# Redesigning a nanobody against a bacterial toxin

The target was a bacterial toxin: MNRFRLSPEAVQDITAIWTYIAQDNVSMARRVRLELLAVCRRLSQNPGIGHRREDLTDKPVRFFPVYSYLIIYNPDTEPLEIVRVLHGSQNIPRLLE

The starting binder was a nanobody of 124 residues: EVQLLESGGGEVQPGGSLRLSCAASGFFLLLFEVSWYRQAPGKQREWVSTIGFENETKYAESVKGRFTISRDNAKNTLYLQMSSLRAEDTAVYYCAKAKYYGVDPGNEEDYEYWGQGTLVTVKP

The predicted pose of the binder on its target:
Amino acid sequence: MNRFRLSPEAVQDITAIWTYIAQDNVSMARRVRLELLAVCRRLSQNPGIGHRREDLTDKPVRFFPVYSYLIIYNPDTEPLEIVRVLHGSQNIPRLLE
Amino acid sequence: EVQLLESGGGEVQPGGSLRLSCAASGFFLLLFEVSWYRQAPGKQREWVSTIGFENETKYAESVKGRFTISRDNAKNTLYLQMSSLRAEDTAVYYCAKAKYYGVDPGNEEDYEYWGQGTLVTVKP
Repeated sequence: MNRFRLSPEAVQDITAIWTYIAQDNVSMARRVRLELLAVCRRLSQNPGIGHRREDLTDKPVRFFPVYSYLIIYNPDTEPLEIVRVLHGSQNIPRLLE
Repeated sequence: EVQLLESGGGEVQPGGSLRLSCAASGFFLLLFEVSWYRQAPGKQREWVSTIGFENETKYAESVKGRFTISRDNAKNTLYLQMSSLRAEDTAVYYCAKAKYYGVDPGNEEDYEYWGQGTLVTVKP
């Protein structure tokens, strides 16, 4: 079984992304939400495909890009833990503390 | 506060139809895997059906072709359309929210919130 869970913060991240886009484009909001979750499923099947970024954090997480967002996850968890879903322009090191 | 509230149960003749509803509050159904379970008198609770975030559906073999799971994201409500009902479908039906995606249907431990249930009685 390929299993993943969203941390409470990741749920909030995805909800904010989806609702923000939906203000102007409900179809795009749905598409982004579905793609973010579909990639989370793919990562649960192959946790190693994301990249570590020691320049951003020393936490045990990997990064995988989807649109302008980064899915940040702990590859050593079962079910796979999705830690955050952040926009690439955000202050990632600060938000991971 | 997370709540799940089932409704739509009742008595029905064999071959009849019912539609169950599960109103969710405190979370968005569209972000999670959600399932129907049922428990017949004197039996263990068993998985019936699951719907995922891409509307992918799965069914227990005993209900395939007769039951259809769906949801209305605007109303945040899960449905179970039951048809061709049989005596063995008599049970209390529960909706449940999974802790994570990819749950094992036989593992109730993978579910974190449950409704109170709604009784379906199919007359002999």

The site combined a toxin strand, Arg3 to Leu6, with a helical surface where hydrophobic residues such as Val11, Trp18 and Leu37 lay alongside Arg30, Arg33 and Arg41. The nanobody's CDR1 and CDR2 loops mainly faced the helices, and CDR3 met the strand. Numbering is sequential along each chain, not an antibody scheme.

All structures and effects on binding here were predicted by computer, not measured. Each candidate was made from the best design so far, called the parent.

Candidate 1 combined F53Y in CDR2 with Y101I in CDR3. Phe53 had rested against toxin Phe4, Leu37, Ala38 and Arg41, and Tyr101 against Phe4 and Leu6. Binding was expected to decrease. Of those partners, Tyr53 kept only Leu37 and Ile101 only Phe4, while binder Glu54 and Glu56 lost their salt bridges to Arg41. Either change could have been responsible.

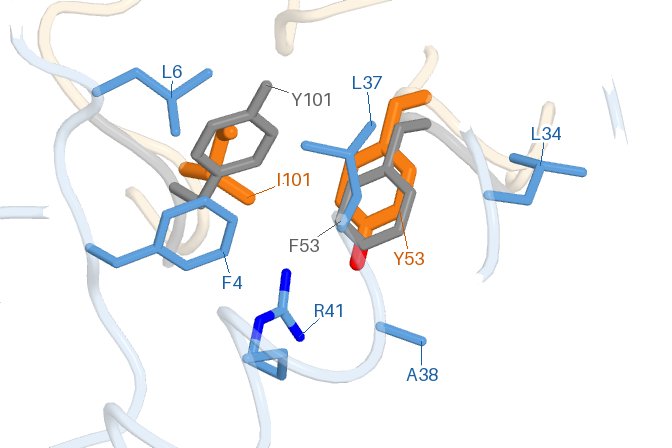
F53Y and Y101I near toxin Phe4, Leu6, Leu37 and Arg41, with old side chains gray, new ones orange and toxin residues blue. Here and below, any dashes link polar atoms that lie close in one sampled model; some don't hold up in repeat predictions, and the text doesn't count them.

Candidate 2 carried Y101V, replacing the tyrosine that touched toxin Phe4 and Leu6. The predicted effect was positive, and this became the parent. Val101 lost Leu6 but kept its packing and backbone hydrogen bond with Phe4. Valine's preference for strand conformations may have helped, though the contacts alone did not explain the gain.

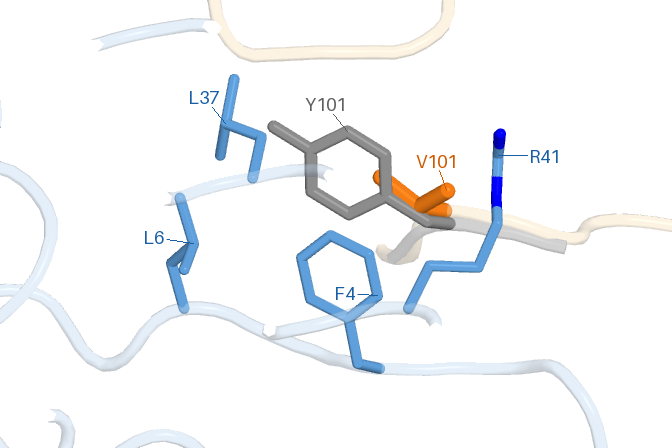
Y101V beside toxin Phe4 and Leu6.

Candidate 3 made E54D and N55D in CDR2. Glu54 had paired with toxin Arg41, while Asn55 had no steady partner. It ranked higher for predicted binding, and both changes were kept. Asp54 held Arg41 and Asp55 reached Arg30, although binder Glu56 lost its bridge. Spreading acidic groups across different arginines probably suited this basic surface.

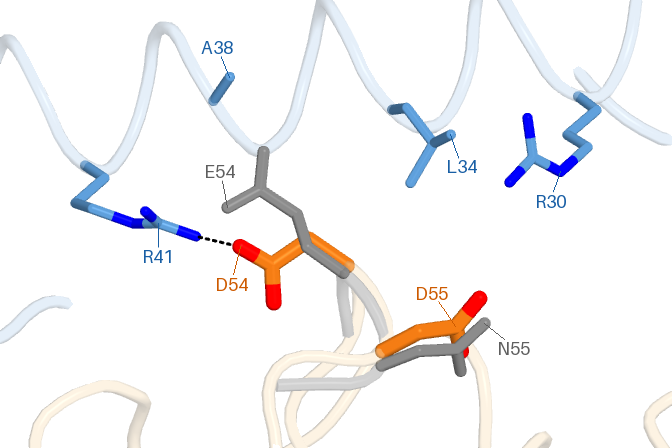
E54D and N55D with toxin Arg30 and Arg41.

Candidate 4 brought together F53W, D54V and Y100Q. Phe53 had occupied the patch around toxin Leu37, Asp54 had bridged to Arg41, and Tyr100 in CDR3 had lain against Arg3, Arg5 and Pro79. Modelled binding was far worse than the parent's. No reliable complex emerged, so added bulk, lost charge and a missing ring all remained possible causes.

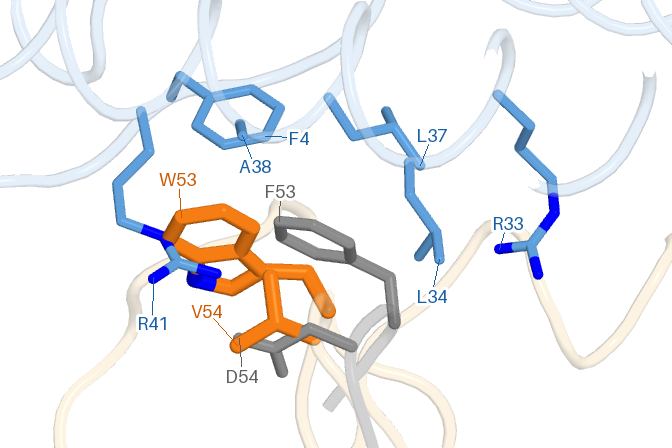
F53W and D54V, overlaid on the parent's pose, near toxin Leu37 and Arg41.

Candidate 5 made F53Y alone, adding a hydroxyl to the ring that contacted toxin Phe4, Leu37, Ala38 and Arg41. This worsened predicted binding. Tyr53 kept Leu37 and a backbone hydrogen bond to Arg33, but its other packing disappeared, as did binder Asp54's salt bridge. The longer side chain probably could not sit where phenylalanine had.

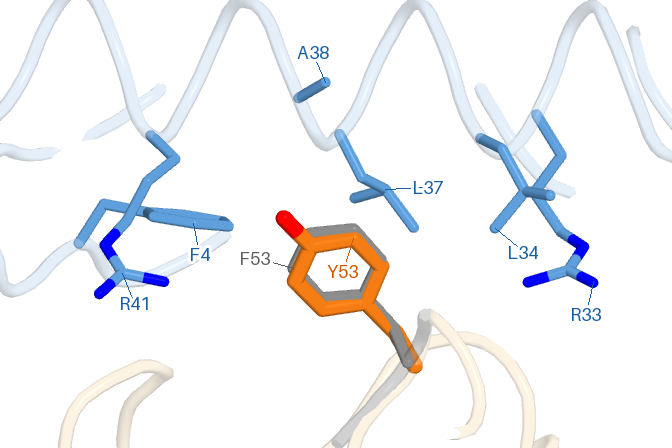
F53Y among toxin Phe4, Arg33, Leu37 and Arg41.

Candidate 6 introduced Y100R, where tyrosine had hydrogen-bonded to toxin Arg3 and leaned on Arg3, Arg5 and Pro79. It was predicted to associate far less readily than the parent and could not be placed with confidence. A positive charge beside these arginines was likely a poor substitute for an aromatic ring.

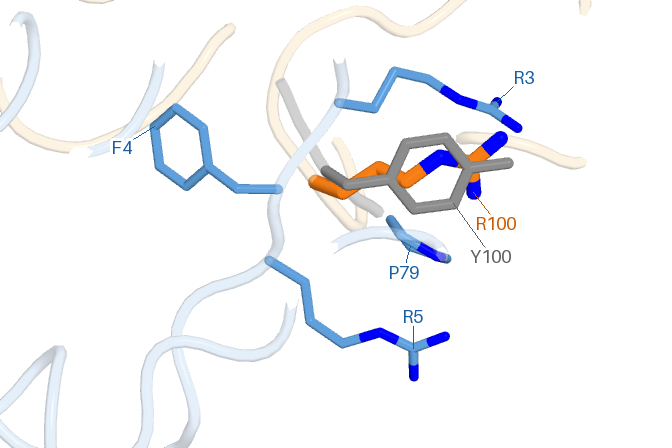
Y100R with toxin Arg3, Arg5 and Pro79.

Candidate 7 combined F28E and L31R in CDR1 with K99V in CDR3. Phe28 had touched toxin Thr15 and Trp18, Leu31 had met Arg33, and Lys99 had grazed Arg5. Binding was expected to fall sharply, and the binding geometry was uncertain. Putting charges on a hydrophobic loop was a plausible cause, though no change was isolated.

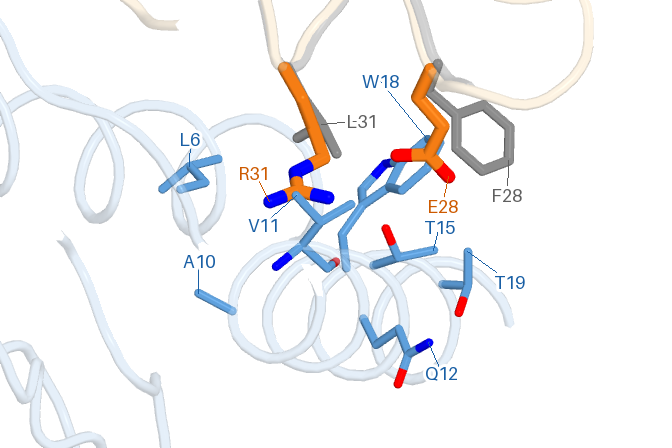
F28E and L31R, overlaid on the parent's pose, near toxin Val11, Thr15 and Trp18.

Candidate 8 carried L31P, F32S and V101I, at positions that had contacted toxin Arg33, Val11 and Phe4, respectively. The computed effect was strongly negative. Pro31 met Leu6 and Leu37, Ser32 had no lasting contact, and Ile101 kept valine's contacts. Binder Phe28 and Leu30 both lost Trp18, suggesting that CDR1 had shifted.

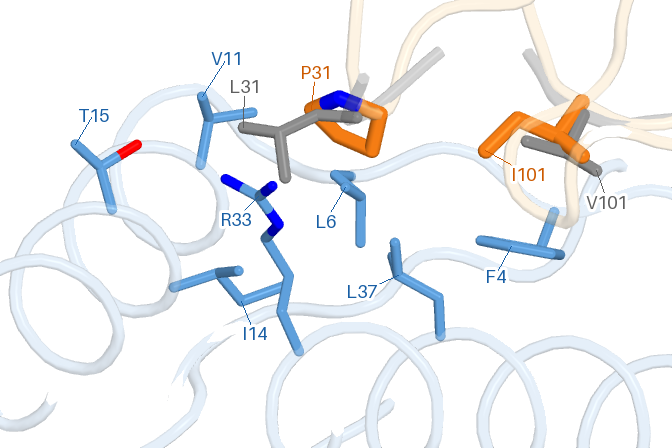
L31P and V101I with toxin Phe4, Leu6, Arg33 and Leu37.

Candidate 9 made F28L, L31E and F53M, altering the residues against toxin Trp18, Arg33 and the Leu37 patch. It ranked far below the parent for predicted binding, with no dependable structure to inspect. Losing aromatic packing or burying the glutamate could have been to blame.

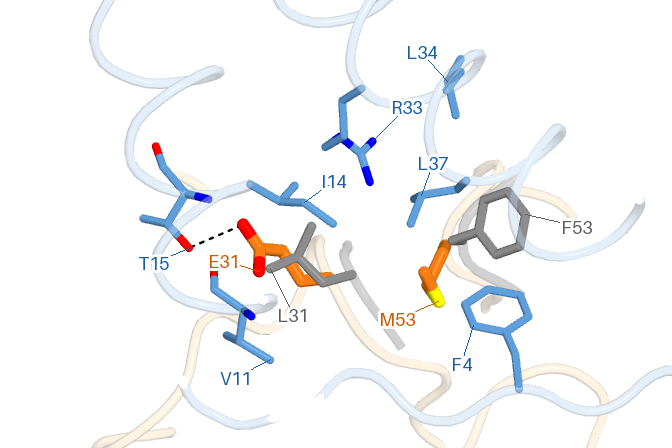
L31E and F53M near toxin Val11, Arg33 and Leu37.

Candidate 10 combined L31I, D54N and V101I, replacing partners of toxin Arg33, Arg41 and Phe4. Modelled binding was much worse. Ile31 and Asn54 only brushed the toxin, and binder Tyr100 lost its hydrogen bond to Arg3. Ile101 gained Leu6 and binder Asp110 bridged to Arg3, but these apparently could not offset looser contacts elsewhere.

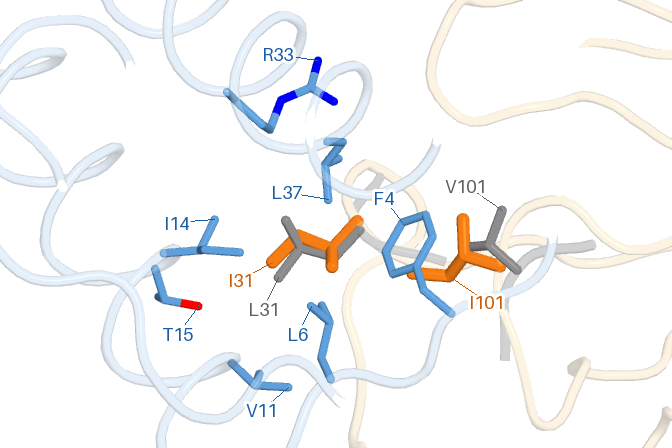
L31I and V101I near toxin Phe4, Leu6, Ile14 and Arg33.

Candidate 11 made D54W, exchanging the aspartate paired with toxin Arg41. This greatly weakened predicted binding and left the nanobody's placement unresolved. Tryptophan removed a negative charge near a basic surface and may also have been too bulky.

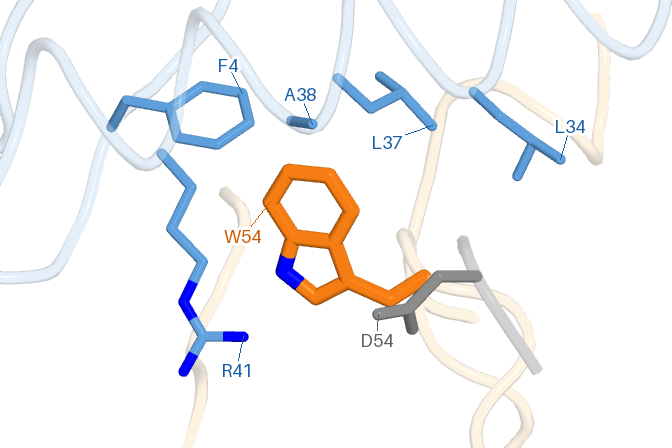
D54W beside toxin Leu34, Ala38 and Arg41.

Candidate 12 carried F28K, F32M and F53L, replacing rings that had met toxin Thr15 and Trp18, Val11, and the Leu37 patch. It was predicted to associate much less readily. Lys28 skimmed Thr15, Met32 found no steady partner, and Leu53 packed only against Leu37. Binder Asp54 also lost its bridge. The combined loss of hydrophobic contact probably contributed.

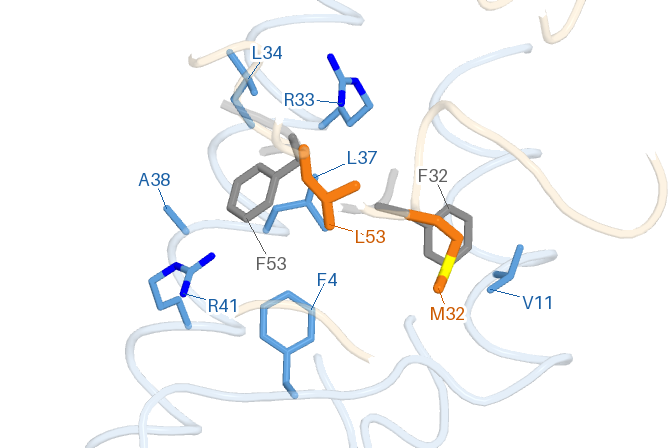
F32M and F53L with toxin Phe4, Val11 and Leu37.

Candidate 13 paired L30V with Y100F. Leu30 in CDR1 had rested on toxin Trp18 and Arg33, and Tyr100 on Arg3, Arg5 and Pro79. Binding was expected to stay about level, and the parent was retained. Both new residues preserved the packing but lost hydrogen bonds, to Arg33 and Arg3 respectively, suggesting that packing mattered more here.

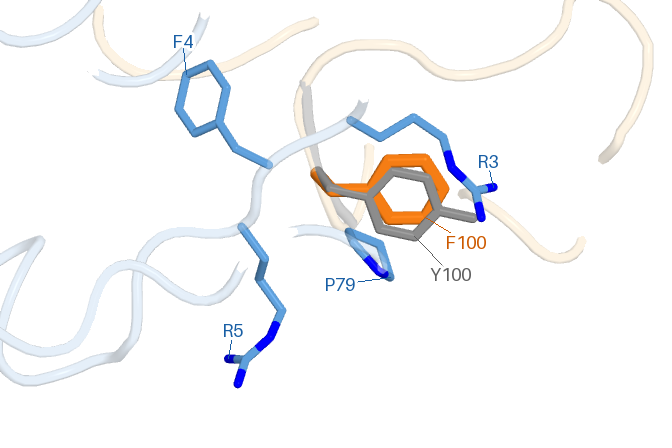
Y100F against toxin Arg3, Arg5 and Pro79.

Candidate 14 made L30M alone, at the leucine touching toxin Trp18 and Arg33. The predicted effect was roughly neutral, so the parent stayed. Met30 reproduced leucine's contacts, although binder Phe28 lost Trp18 and framework Arg71 approached the like-charged Arg33. Position 30 seemed to tolerate several hydrophobic shapes.

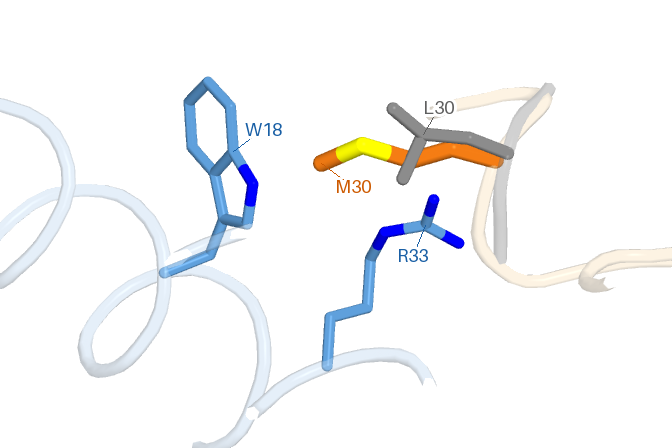
L30M with toxin Trp18 and Arg33.

Candidate 15 combined F28P, L30M and F53N. Phe28 had contacted toxin Thr15 and Trp18, Leu30 had met Trp18 and Arg33, and Phe53 had covered the Leu37 patch. It ranked higher for predicted binding and became the parent. Pro28 met Val11, Met30 kept leucine's contacts, and binder Leu31 gained Leu6, Val11 and Ile14. Asn53 retained Leu37 and hydrogen-bonded to Arg41, which lost its bridge to binder Asp54. A better-seated CDR1 and the new hydrogen bond may both have helped, but no single change could be credited.

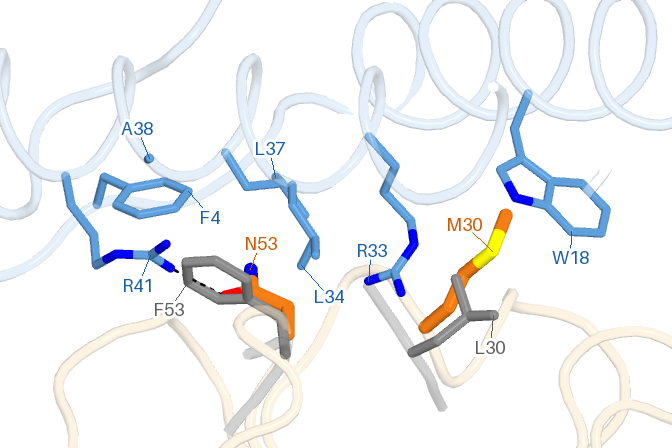
L30M and F53N with toxin Trp18, Arg33, Leu37 and Arg41.

Candidate 16 made D55G and V101I. In this parent Asp55 had bridged to toxin Arg30 and Arg33, and Val101 had paired with Phe4. Modelled binding was worse. Ile101 kept Phe4, but Gly55 made no steady contact, binder Asn53 lost its bond to Arg41, and framework Asn73 left Trp18. The missing salt bridges were a likely cause, though isoleucine could have contributed.

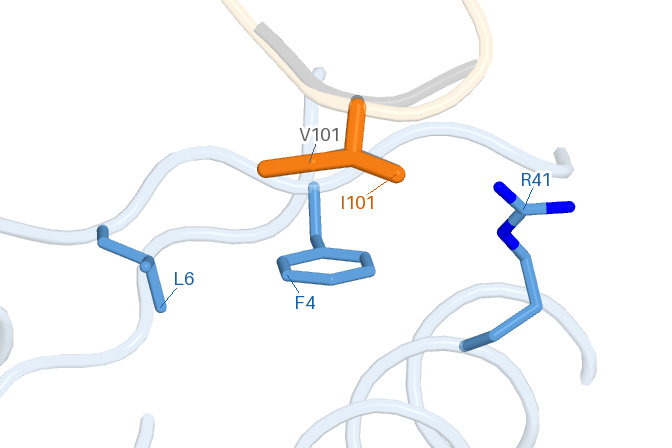
V101I near toxin Phe4, Leu6 and Arg41.

The best design was candidate 15, which carried F28P, L30M, F53N, E54D, N55D and Y101V and was predicted to bind far better than the start, in a confidently modelled complex.

Its sequence was: EVQLLESGGGEVQPGGSLRLSCAASGFPLMLFEVSWYRQAPGKQREWVSTIGNDDETKYAESVKGRFTISRDNAKNTLYLQMSSLRAEDTAVYYCAKAKYVGVDPGNEEDYEYWGQGTLVTVKP

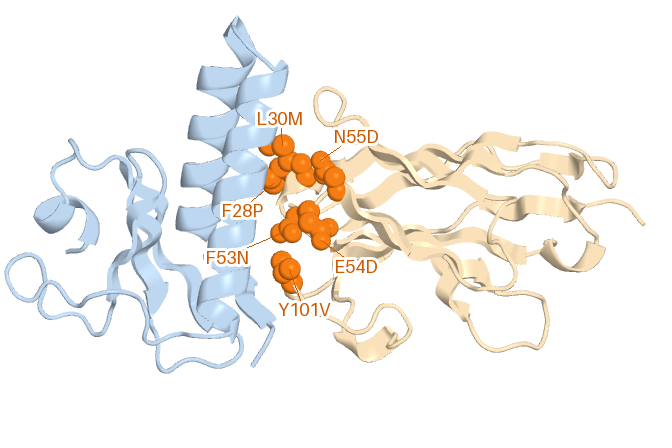
The final complex, with the toxin pale blue, the nanobody pale orange and the changed side chains as orange spheres.

Against this toxin, the predictions favored a hydrophobic CDR1: leucine or methionine at 30 against toxin Trp18 and Arg33, with Leu31 and Phe32 near Val11. Position 28 accommodated phenylalanine or, alongside other changes, proline. In CDR2 they favored aspartates at 54 and 55, the latter pairing with toxin Arg30 and Arg33, and a residue at 53 that reached both Leu37 and Arg41, as phenylalanine and asparagine did. In CDR3 they favored an aromatic ring at 100 and valine at 101, whose backbone paired with toxin Phe4.

The clearest things to avoid, by these predictions, were tyrosine at binder position 53, tryptophan at 54 and arginine at 100. Charges at 28 or 31, replacements for Phe32 and isoleucine at 101 also appeared only in poorer candidates, but always together with other changes.